The target is the twin-arginine translocation pathway signal protein from Paracoccaceae.

Target sequence: MIAAPLALLAATGIAAAQDTGDSMDAMSMATASGMFEGRSNHVSSGGVNIVVDNDRAFVVLGEDFMLDGGPDPRVAFGNDGTYADGTILGALVSLSGKQVYAVPPTMNVEDYSDVVIWCEVAQVPLAVAMLSQ

Starting minibinder: DNDDNIPEAEMEAINRRLTEIFLRDGEEGLERAVAEATSRRVLRYFRVIGKFLKAANEAGDAESAETYEQMNIVLMGAWEKAKAAE

Computed backbone of the complex, before any changes:
Amino acid sequence: MIAAPLALLAATGIAAAQDTGDSMDAMSMATASGMFEGRSNHVSSGGVNIVVDNDRAFVVLGEDFMLDGGPDPRVAFGNDGTYADGTILGALVSLSGKQVYAVPPTMNVEDYSDVVIWCEVAQVPLAVAMLSQ
Amino acid sequence: DNDDNIPEAEMEAINRRLTEIFLRDGEEGLERAVAEATSRRVLRYFRVIGKFLKAANEAGDAESAETYEQMNIVLMGAWEKAKAAE
Repeated sequence: MIAAPLALLAATGIAAAQDTGDSMDAMSMATASGMFEGRSNHVSSGGVNIVVDNDRAFVVLGEDFMLDGGPDPRVAFGNDGTYADGTILGALVSLSGKQVYAVPPTMNVEDYSDVVIWCEVAQVPLAVAMLSQ
Repeated sequence: DNDDNIPEAEMEAINRRLTEIFLRDGEEGLERAVAEATSRRVLRYFRVIGKFLKAANEAGDAESAETYEQMNIVLMGAWEKAKAAE
């Protein structure tokens, strides 16, 4: 059945574009969560969850995520509202909606108190979500 | 336009001029000084200030870092205005 192998194609694409992480089960397995607030004269809102799956951590921006703009936005971590150098996970791919960013295995999410949307070119934060358990 | 190859002397001149304006005339003065600039020129400006901000942080110069941070918030807003108008 060639149609059954198409699930493998969906699995490879789904690994990058899977949009099922907002299910109630995935959210209930979050180890930390927070809500974004804007910084540097920007407006931001919406939630973020830290999800661990098979000892791999992910930063999951919620369906309600929104940032009003800013140049060169990057998803990163911080402490007490301050960006932690060297923690950029990737460029922010959309100003709104659900997004998933993998955390490198060399990085321990428990070392950080915040998820930060960082403007790398201007060296200022655009948004901060303080994490709680 | 190659922002990564800005000559060091040009970077220092940009930094000195914008910092002098900011220290003299504050946020509103800096905003006025770049109000007629294209978004590309303003991007060049806050990239230069961002490099000095990163260097100030690495050197532990908290006073300069705070000044550069305030300047870059203004310049980033000016860039956004210029982008919206283009």

Every structure and outcome here comes from computation, not from measurement.

## Round 1: K54G

The binder's K54, on helix 3, lay against the target's Q123. Changing it to glycine gave a poorer predicted binder, and the starting design remained the baseline. The variant could not be placed reliably on the target. Glycine has no side chain to meet Q123 and tends to loosen helices, and either effect could have mattered.

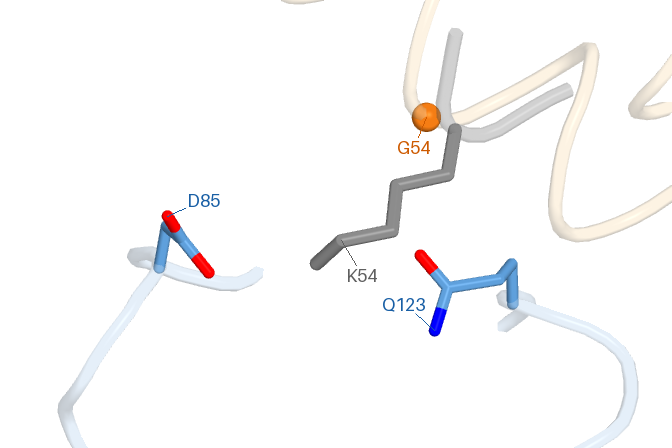
K54G beside target D85 and Q123, with the old side chain in gray, the new residue in orange and the target's residues in blue. Here and below, any dashes link polar atoms that lie close in one sampled model; only those that persist from model to model count as bonds in the text.

## Round 2: L43Y+E80S

L43 on the binder's helix 3 had no consistent target contact, while E80 on helix 4 hydrogen-bonded to target H42. The pair of changes was predicted to bind far better and became the baseline.

Y43 rested on target P71 and V121, and S80 gave up the hydrogen bond. Binder M76 now reached target H42, and binder W79 reached target G70. Closer packing may explain the gain, but this round could not assign it to either change.

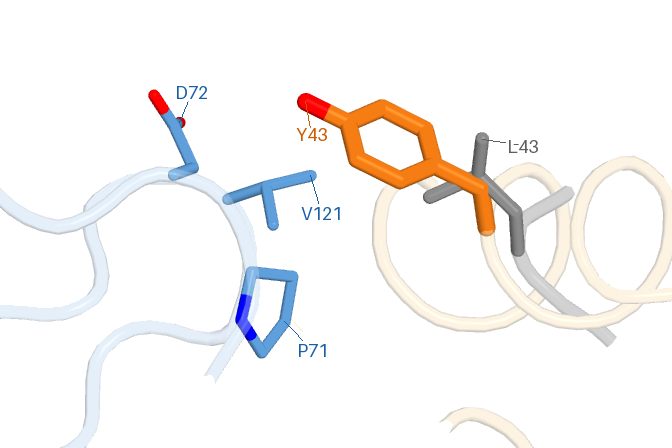
L43Y with target P71, D72 and V121.

## Round 3: Y43V+G50Q

On helix 3, Y43 covered target P71 and V121, and G50 just grazed target V121, A122 and Q123. The calculation strongly disfavored the variant and found no reliable binding arrangement. Glutamine may have crowded the target loop, and valine is a mediocre helix former.

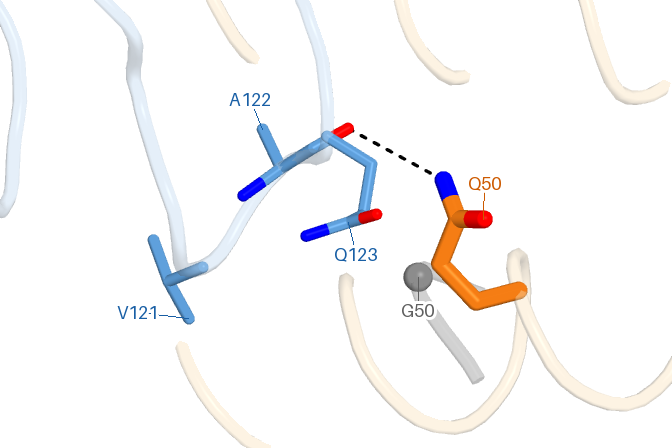
G50Q facing target V121, A122 and Q123.

## Round 4: F46Y+E69M

Binder F46, on helix 3, sat against target P71, V121 and A122, while E69 on helix 4 brushed target V124. This combination was a much poorer predicted binder, with no dependable placement. Burying tyrosine's hydroxyl in a nonpolar patch could be costly, though E69M may also have contributed.

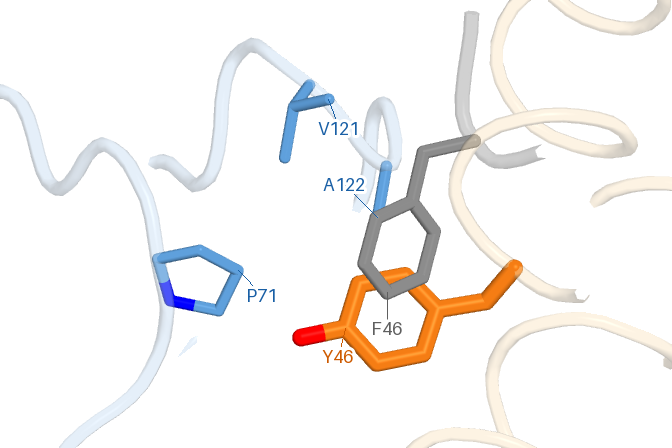
F46Y near target P71, V121 and A122.

## Round 5: W79M

The indole of W79, on the binder's helix 4, lay over target G70 and P71. Methionine here was predicted to destabilize the complex greatly, and the binder's position became uncertain. A broad, flat ring probably covers a glycine-proline surface better than a slim, flexible chain does.

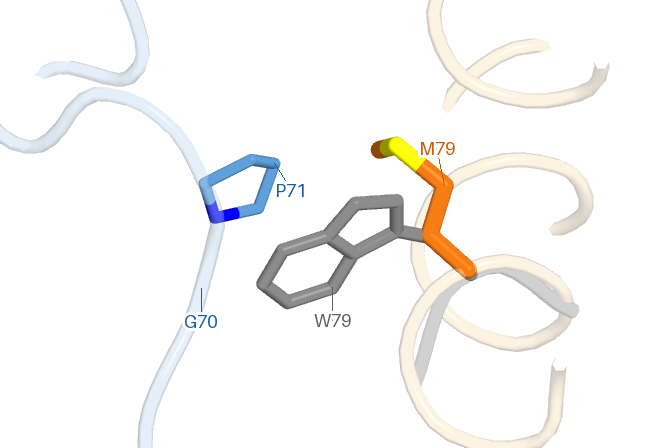
W79M laid onto the earlier design's pose, with target G70 and P71.

## Round 6: F46Y+G50P

Both changes fell on helix 3, where F46 met target P71, V121 and A122, and G50 skimmed the target from V121 to Q123. The variant underperformed badly in silico and yielded no trustworthy complex. Proline likely disrupted the helix. F46Y had now appeared in two losing pairs, but never alone.

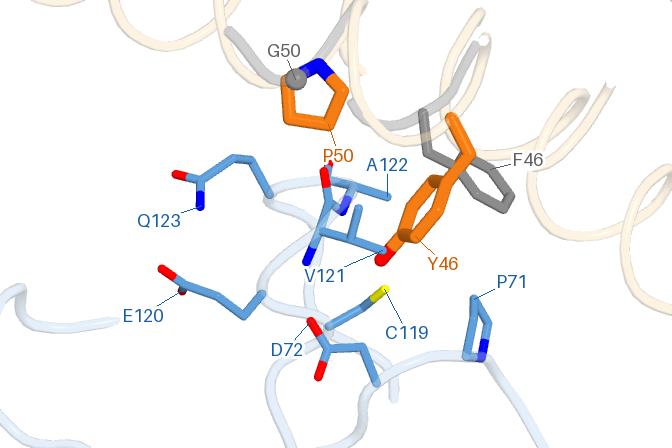
F46Y+G50P laid onto the earlier design's pose, with target P71, D72 and C119 through Q123.

## Round 7: D4S+I6V

D4 and I6, in the binder's N-terminal loop, made no lasting contact with the target. The calculation favored the variant, which became the baseline.

Neither new residue engaged the target. Elsewhere, binder M76 gained target A122 and lost H42 and C119. These contacts do not explain the improvement.

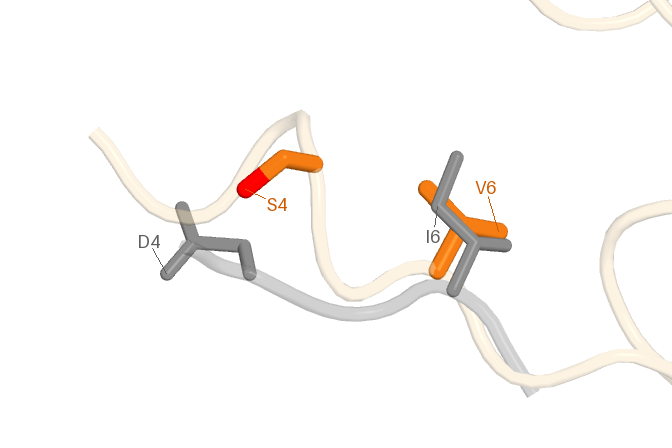
D4S+I6V, with the old binder laid onto the new pose and no target residue close enough to draw.

## Round 8: F46I

The ring of binder F46 contacted target P71, V121 and A122. Replacing it with isoleucine was predicted to stabilize the complex, and the change was carried forward.

I46 kept V121 and A122 but let go of P71, while binder M76 regained target H42 and C119. A smaller side chain that was still hydrophobic may have let the neighboring helix settle more closely.

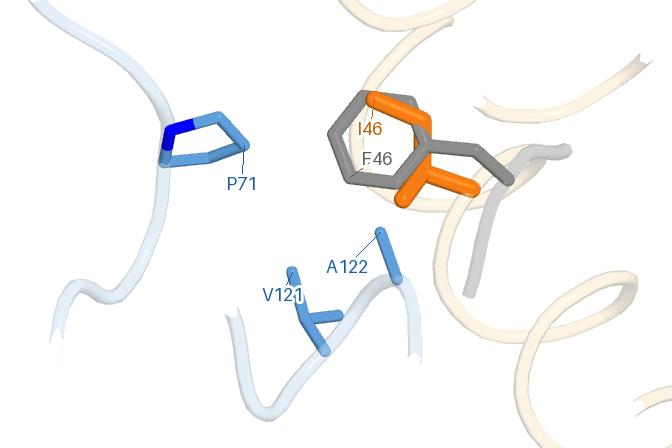
F46I with target P71, V121 and A122.

## Round 9: Y43W+W79F

These changes swapped the binder's aromatics around target P71. Y43 also touched target V121, and W79 also touched target G70. The variant was predicted to bind worse.

W43 preserved the tyrosine's contacts, but F79 lost G70 and only grazed P71, and binder M76 lost target H42. The smaller ring at 79 is a plausible cause, in line with W79M, although it was not isolated.

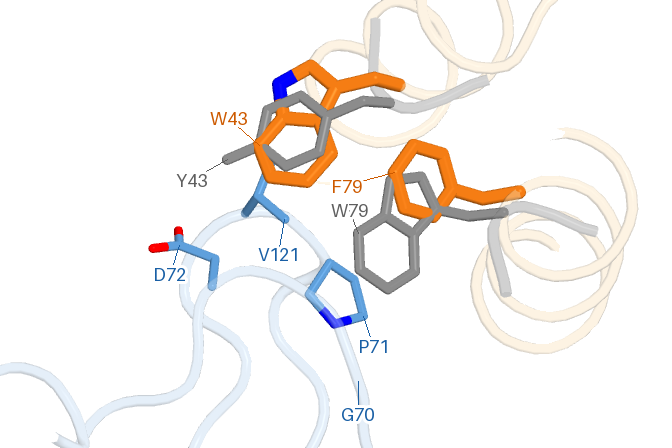
Y43W+W79F around target G70, P71, D72 and V121.

## Round 10: Y43L

Binder Y43, resting on target P71 and V121, reverted to the original leucine. Predicted binding was about the same, and the baseline kept tyrosine.

L43 now reached both target residues, so an aromatic ring seemed unnecessary in this setting. That hints that E80S mattered in round 2, though the binder had changed since then.

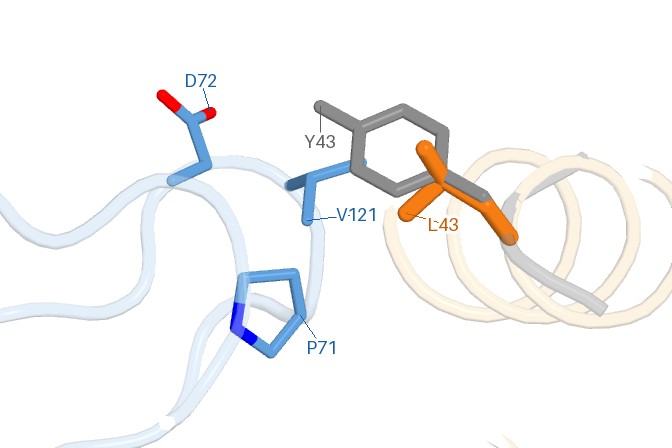
Y43L beside target P71, D72 and V121.

## Round 11: G50T+K54S

On helix 3, G50 lightly touched target V121 through Q123, and K54 leaned on Q123. Together the changes were predicted to destabilize the complex severely.

T50 contacted Q123 and hydrogen-bonded to the V121 backbone, binder Y43 gained a hydrogen bond to target D72, and S54 lost touch with the target. Extra hydrogen bonds guarantee little: added bulk at 50, lost packing at 54 or both may have outweighed them.

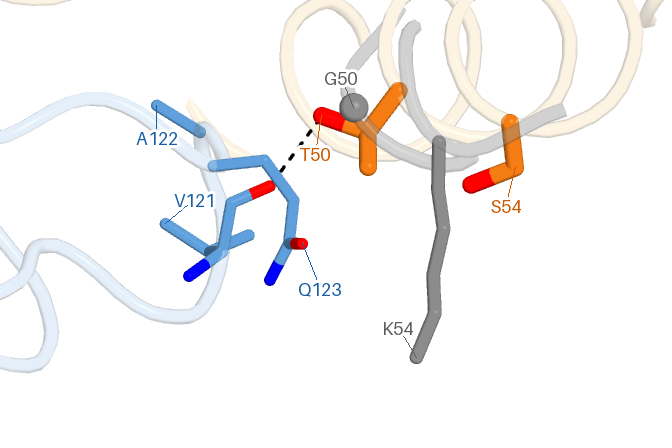
G50T+K54S opposite target V121, A122 and Q123.

## Round 12: R17E

R17, on the binder's helix 1, had no regular partner on the target. Reversing its charge made little difference in silico and was not kept. E17 had no partner either, which probably explains the tolerance.

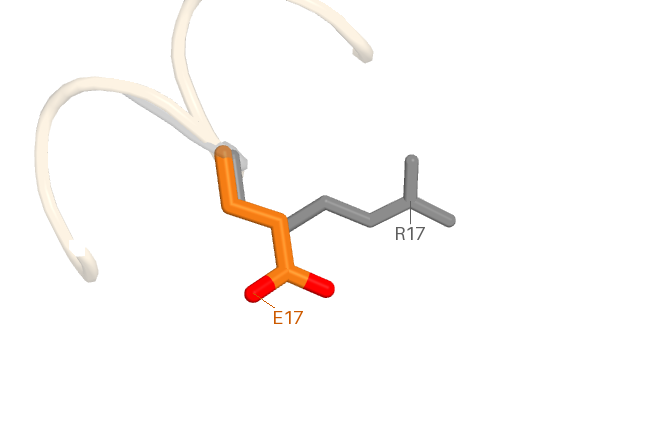
R17E, with no target residue near enough to show.

## Round 13: M76W

M76, on the binder's helix 4, nestled among target H42, P71, C119, A122, V124 and L126. Tryptophan gave a far poorer predicted binder that could not be positioned with confidence. This largely nonpolar pocket probably accepts a flexible methionine but lacks room for a rigid indole.

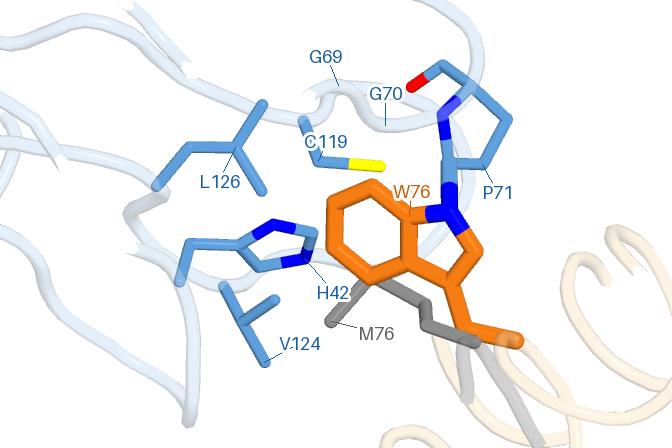
M76W among target H42, P71, C119, V124 and L126.

## Round 14: I46E

Binder I46 pressed against target V121 and A122. Glutamate was heavily disfavored by the calculation, and no convincing complex emerged. It would likely have buried a charge against side chains unable to compensate for the lost water.

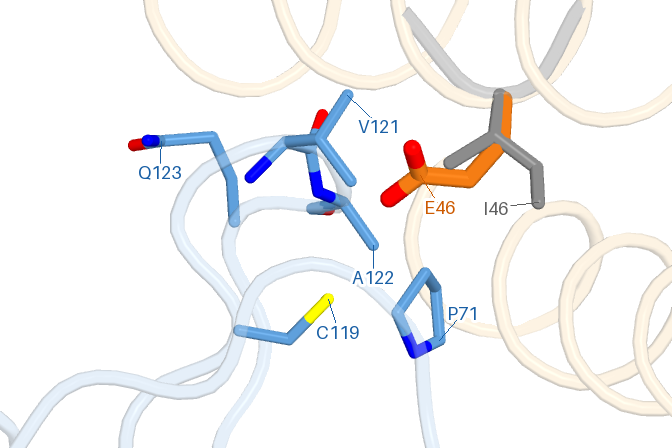
I46E laid onto the earlier design's pose, with target P71, C119 and V121 through Q123.

## Round 15: L23I+A78R

Neither L23 on helix 1 nor A78 on helix 4 consistently touched the target. The variant was predicted to bind about as well as the baseline, which stayed in place. Both new residues also remained out of contact, presumably leaving the interface undisturbed.

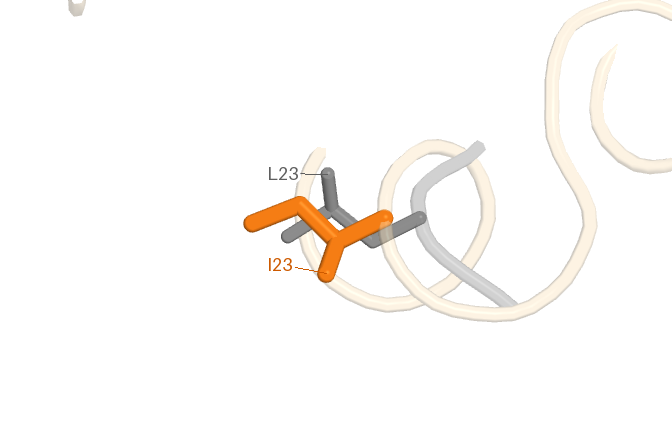
L23I, with no target residue within drawing range.

## Round 16: K54Y

Binder K54, alongside target Q123, became tyrosine. The calculation had no clear preference, so lysine stayed.

Y54 retained the Q123 contact and hydrogen-bonded to target D85, but binder E58 also came near D85. Repulsion between those acids may have offset the new bond.

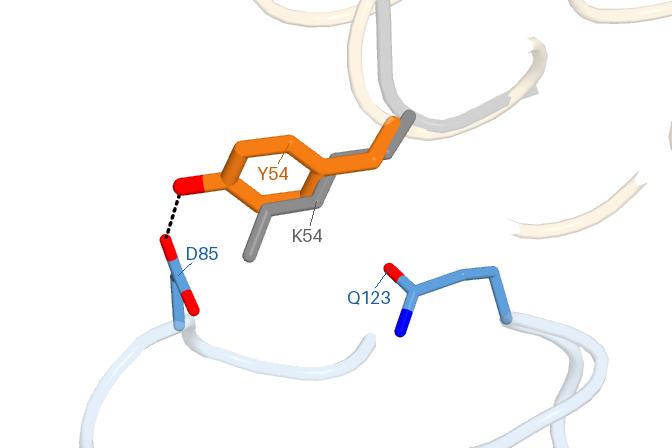
K54Y with target D85 and Q123.

## Round 17: R47H

R47, on the binder's helix 3, lay across target V121. Histidine performed comparably in silico and was not adopted. H47 touched the same valine, suggesting that this contact relied on packing more than on arginine's charge.

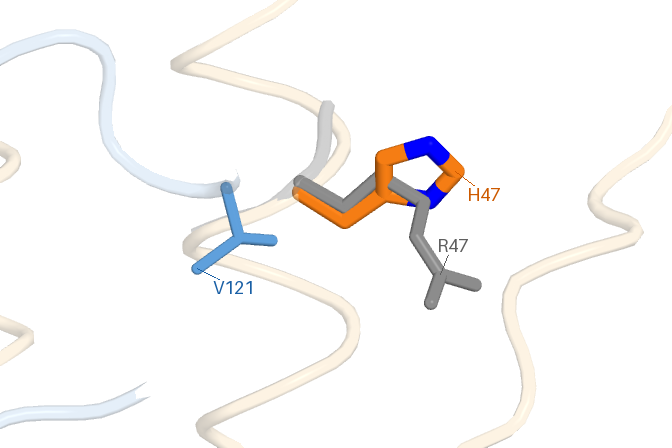
R47H next to target V121.

## Round 18: G50K+W79Y

Binder G50 sat just within reach of target V121 through Q123, while binder W79 covered target G70 and P71. The variant was predicted to bind much worse, and its placement was unresolved. Lysine may not have fit at 50, and tyrosine offered less surface at 79, but the two effects could not be separated.

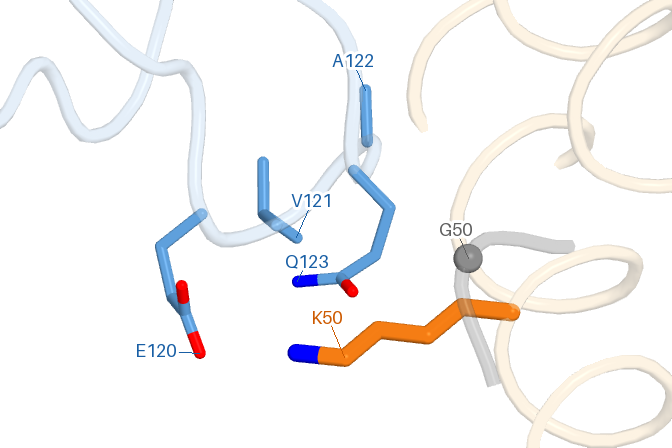
G50K facing target E120, V121, A122 and Q123.

## Round 19: L53A+I73Y

L53 on helix 3 contacted target Q123, and I73 on helix 4 contacted target S40 and N41. The pair underperformed the baseline by a wide margin in silico.

A53 scarcely reached Q123, Y73 kept S40 but traded N41 for target V124, and binder M76 lost target H42. Lost packing at 53 or a shift forced by the bulkier Y73 could account for this.

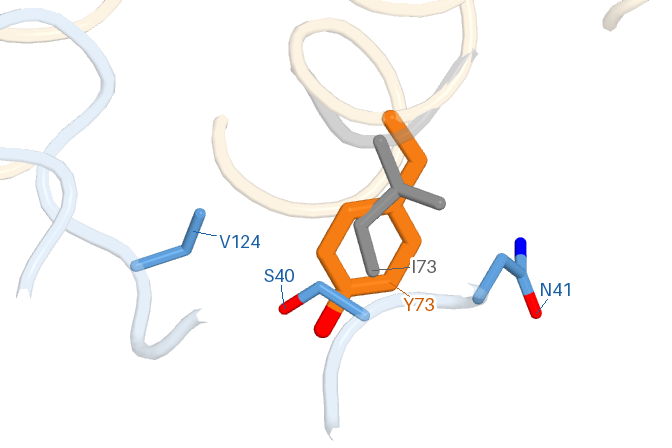
I73Y with target S40, N41 and V124.

## The final design

The best design carried D4S+I6V+L43Y+F46I+E80S and was predicted to bind far better than the start, with a confidently modelled interface.

Final sequence: DNDSNVPEAEMEAINRRLTEIFLRDGEEGLERAVAEATSRRVYRYIRVIGKFLKAANEAGDAESAETYEQMNIVLMGAWSKAKAAE

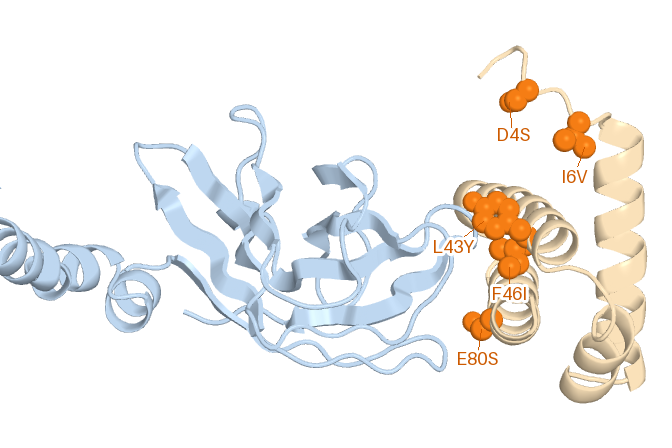
The final complex, with the target in pale blue, the binder in pale orange and side chains that differ from the start as orange spheres.

## What this target wants from a binder

The predictions favor mostly nonpolar packing by helices 3 and 4 around target P71 and V121 through V124. They prefer a flexible methionine at binder position 76, a broad tryptophan at 79 over target G70 and P71, and a compact hydrophobe at 46, where isoleucine beat phenylalanine. Binder N72 supplied a hydrogen bond to the target's A122 backbone, but was never varied.

The binder's edges were more forgiving: tyrosine or leucine served at 43, arginine or histidine at 47, and lysine or tyrosine at 54, both long enough to meet target Q123. The predictions also support keeping G50, L53, I73 and S80, though that evidence comes only from paired changes.

They argue against tryptophan at 76, a negative charge at 46, smaller side chains at 79 and glycine at 54. Added bulk at 50 also looks risky, since every pair that included it was strongly disfavored, even when new hydrogen bonds formed.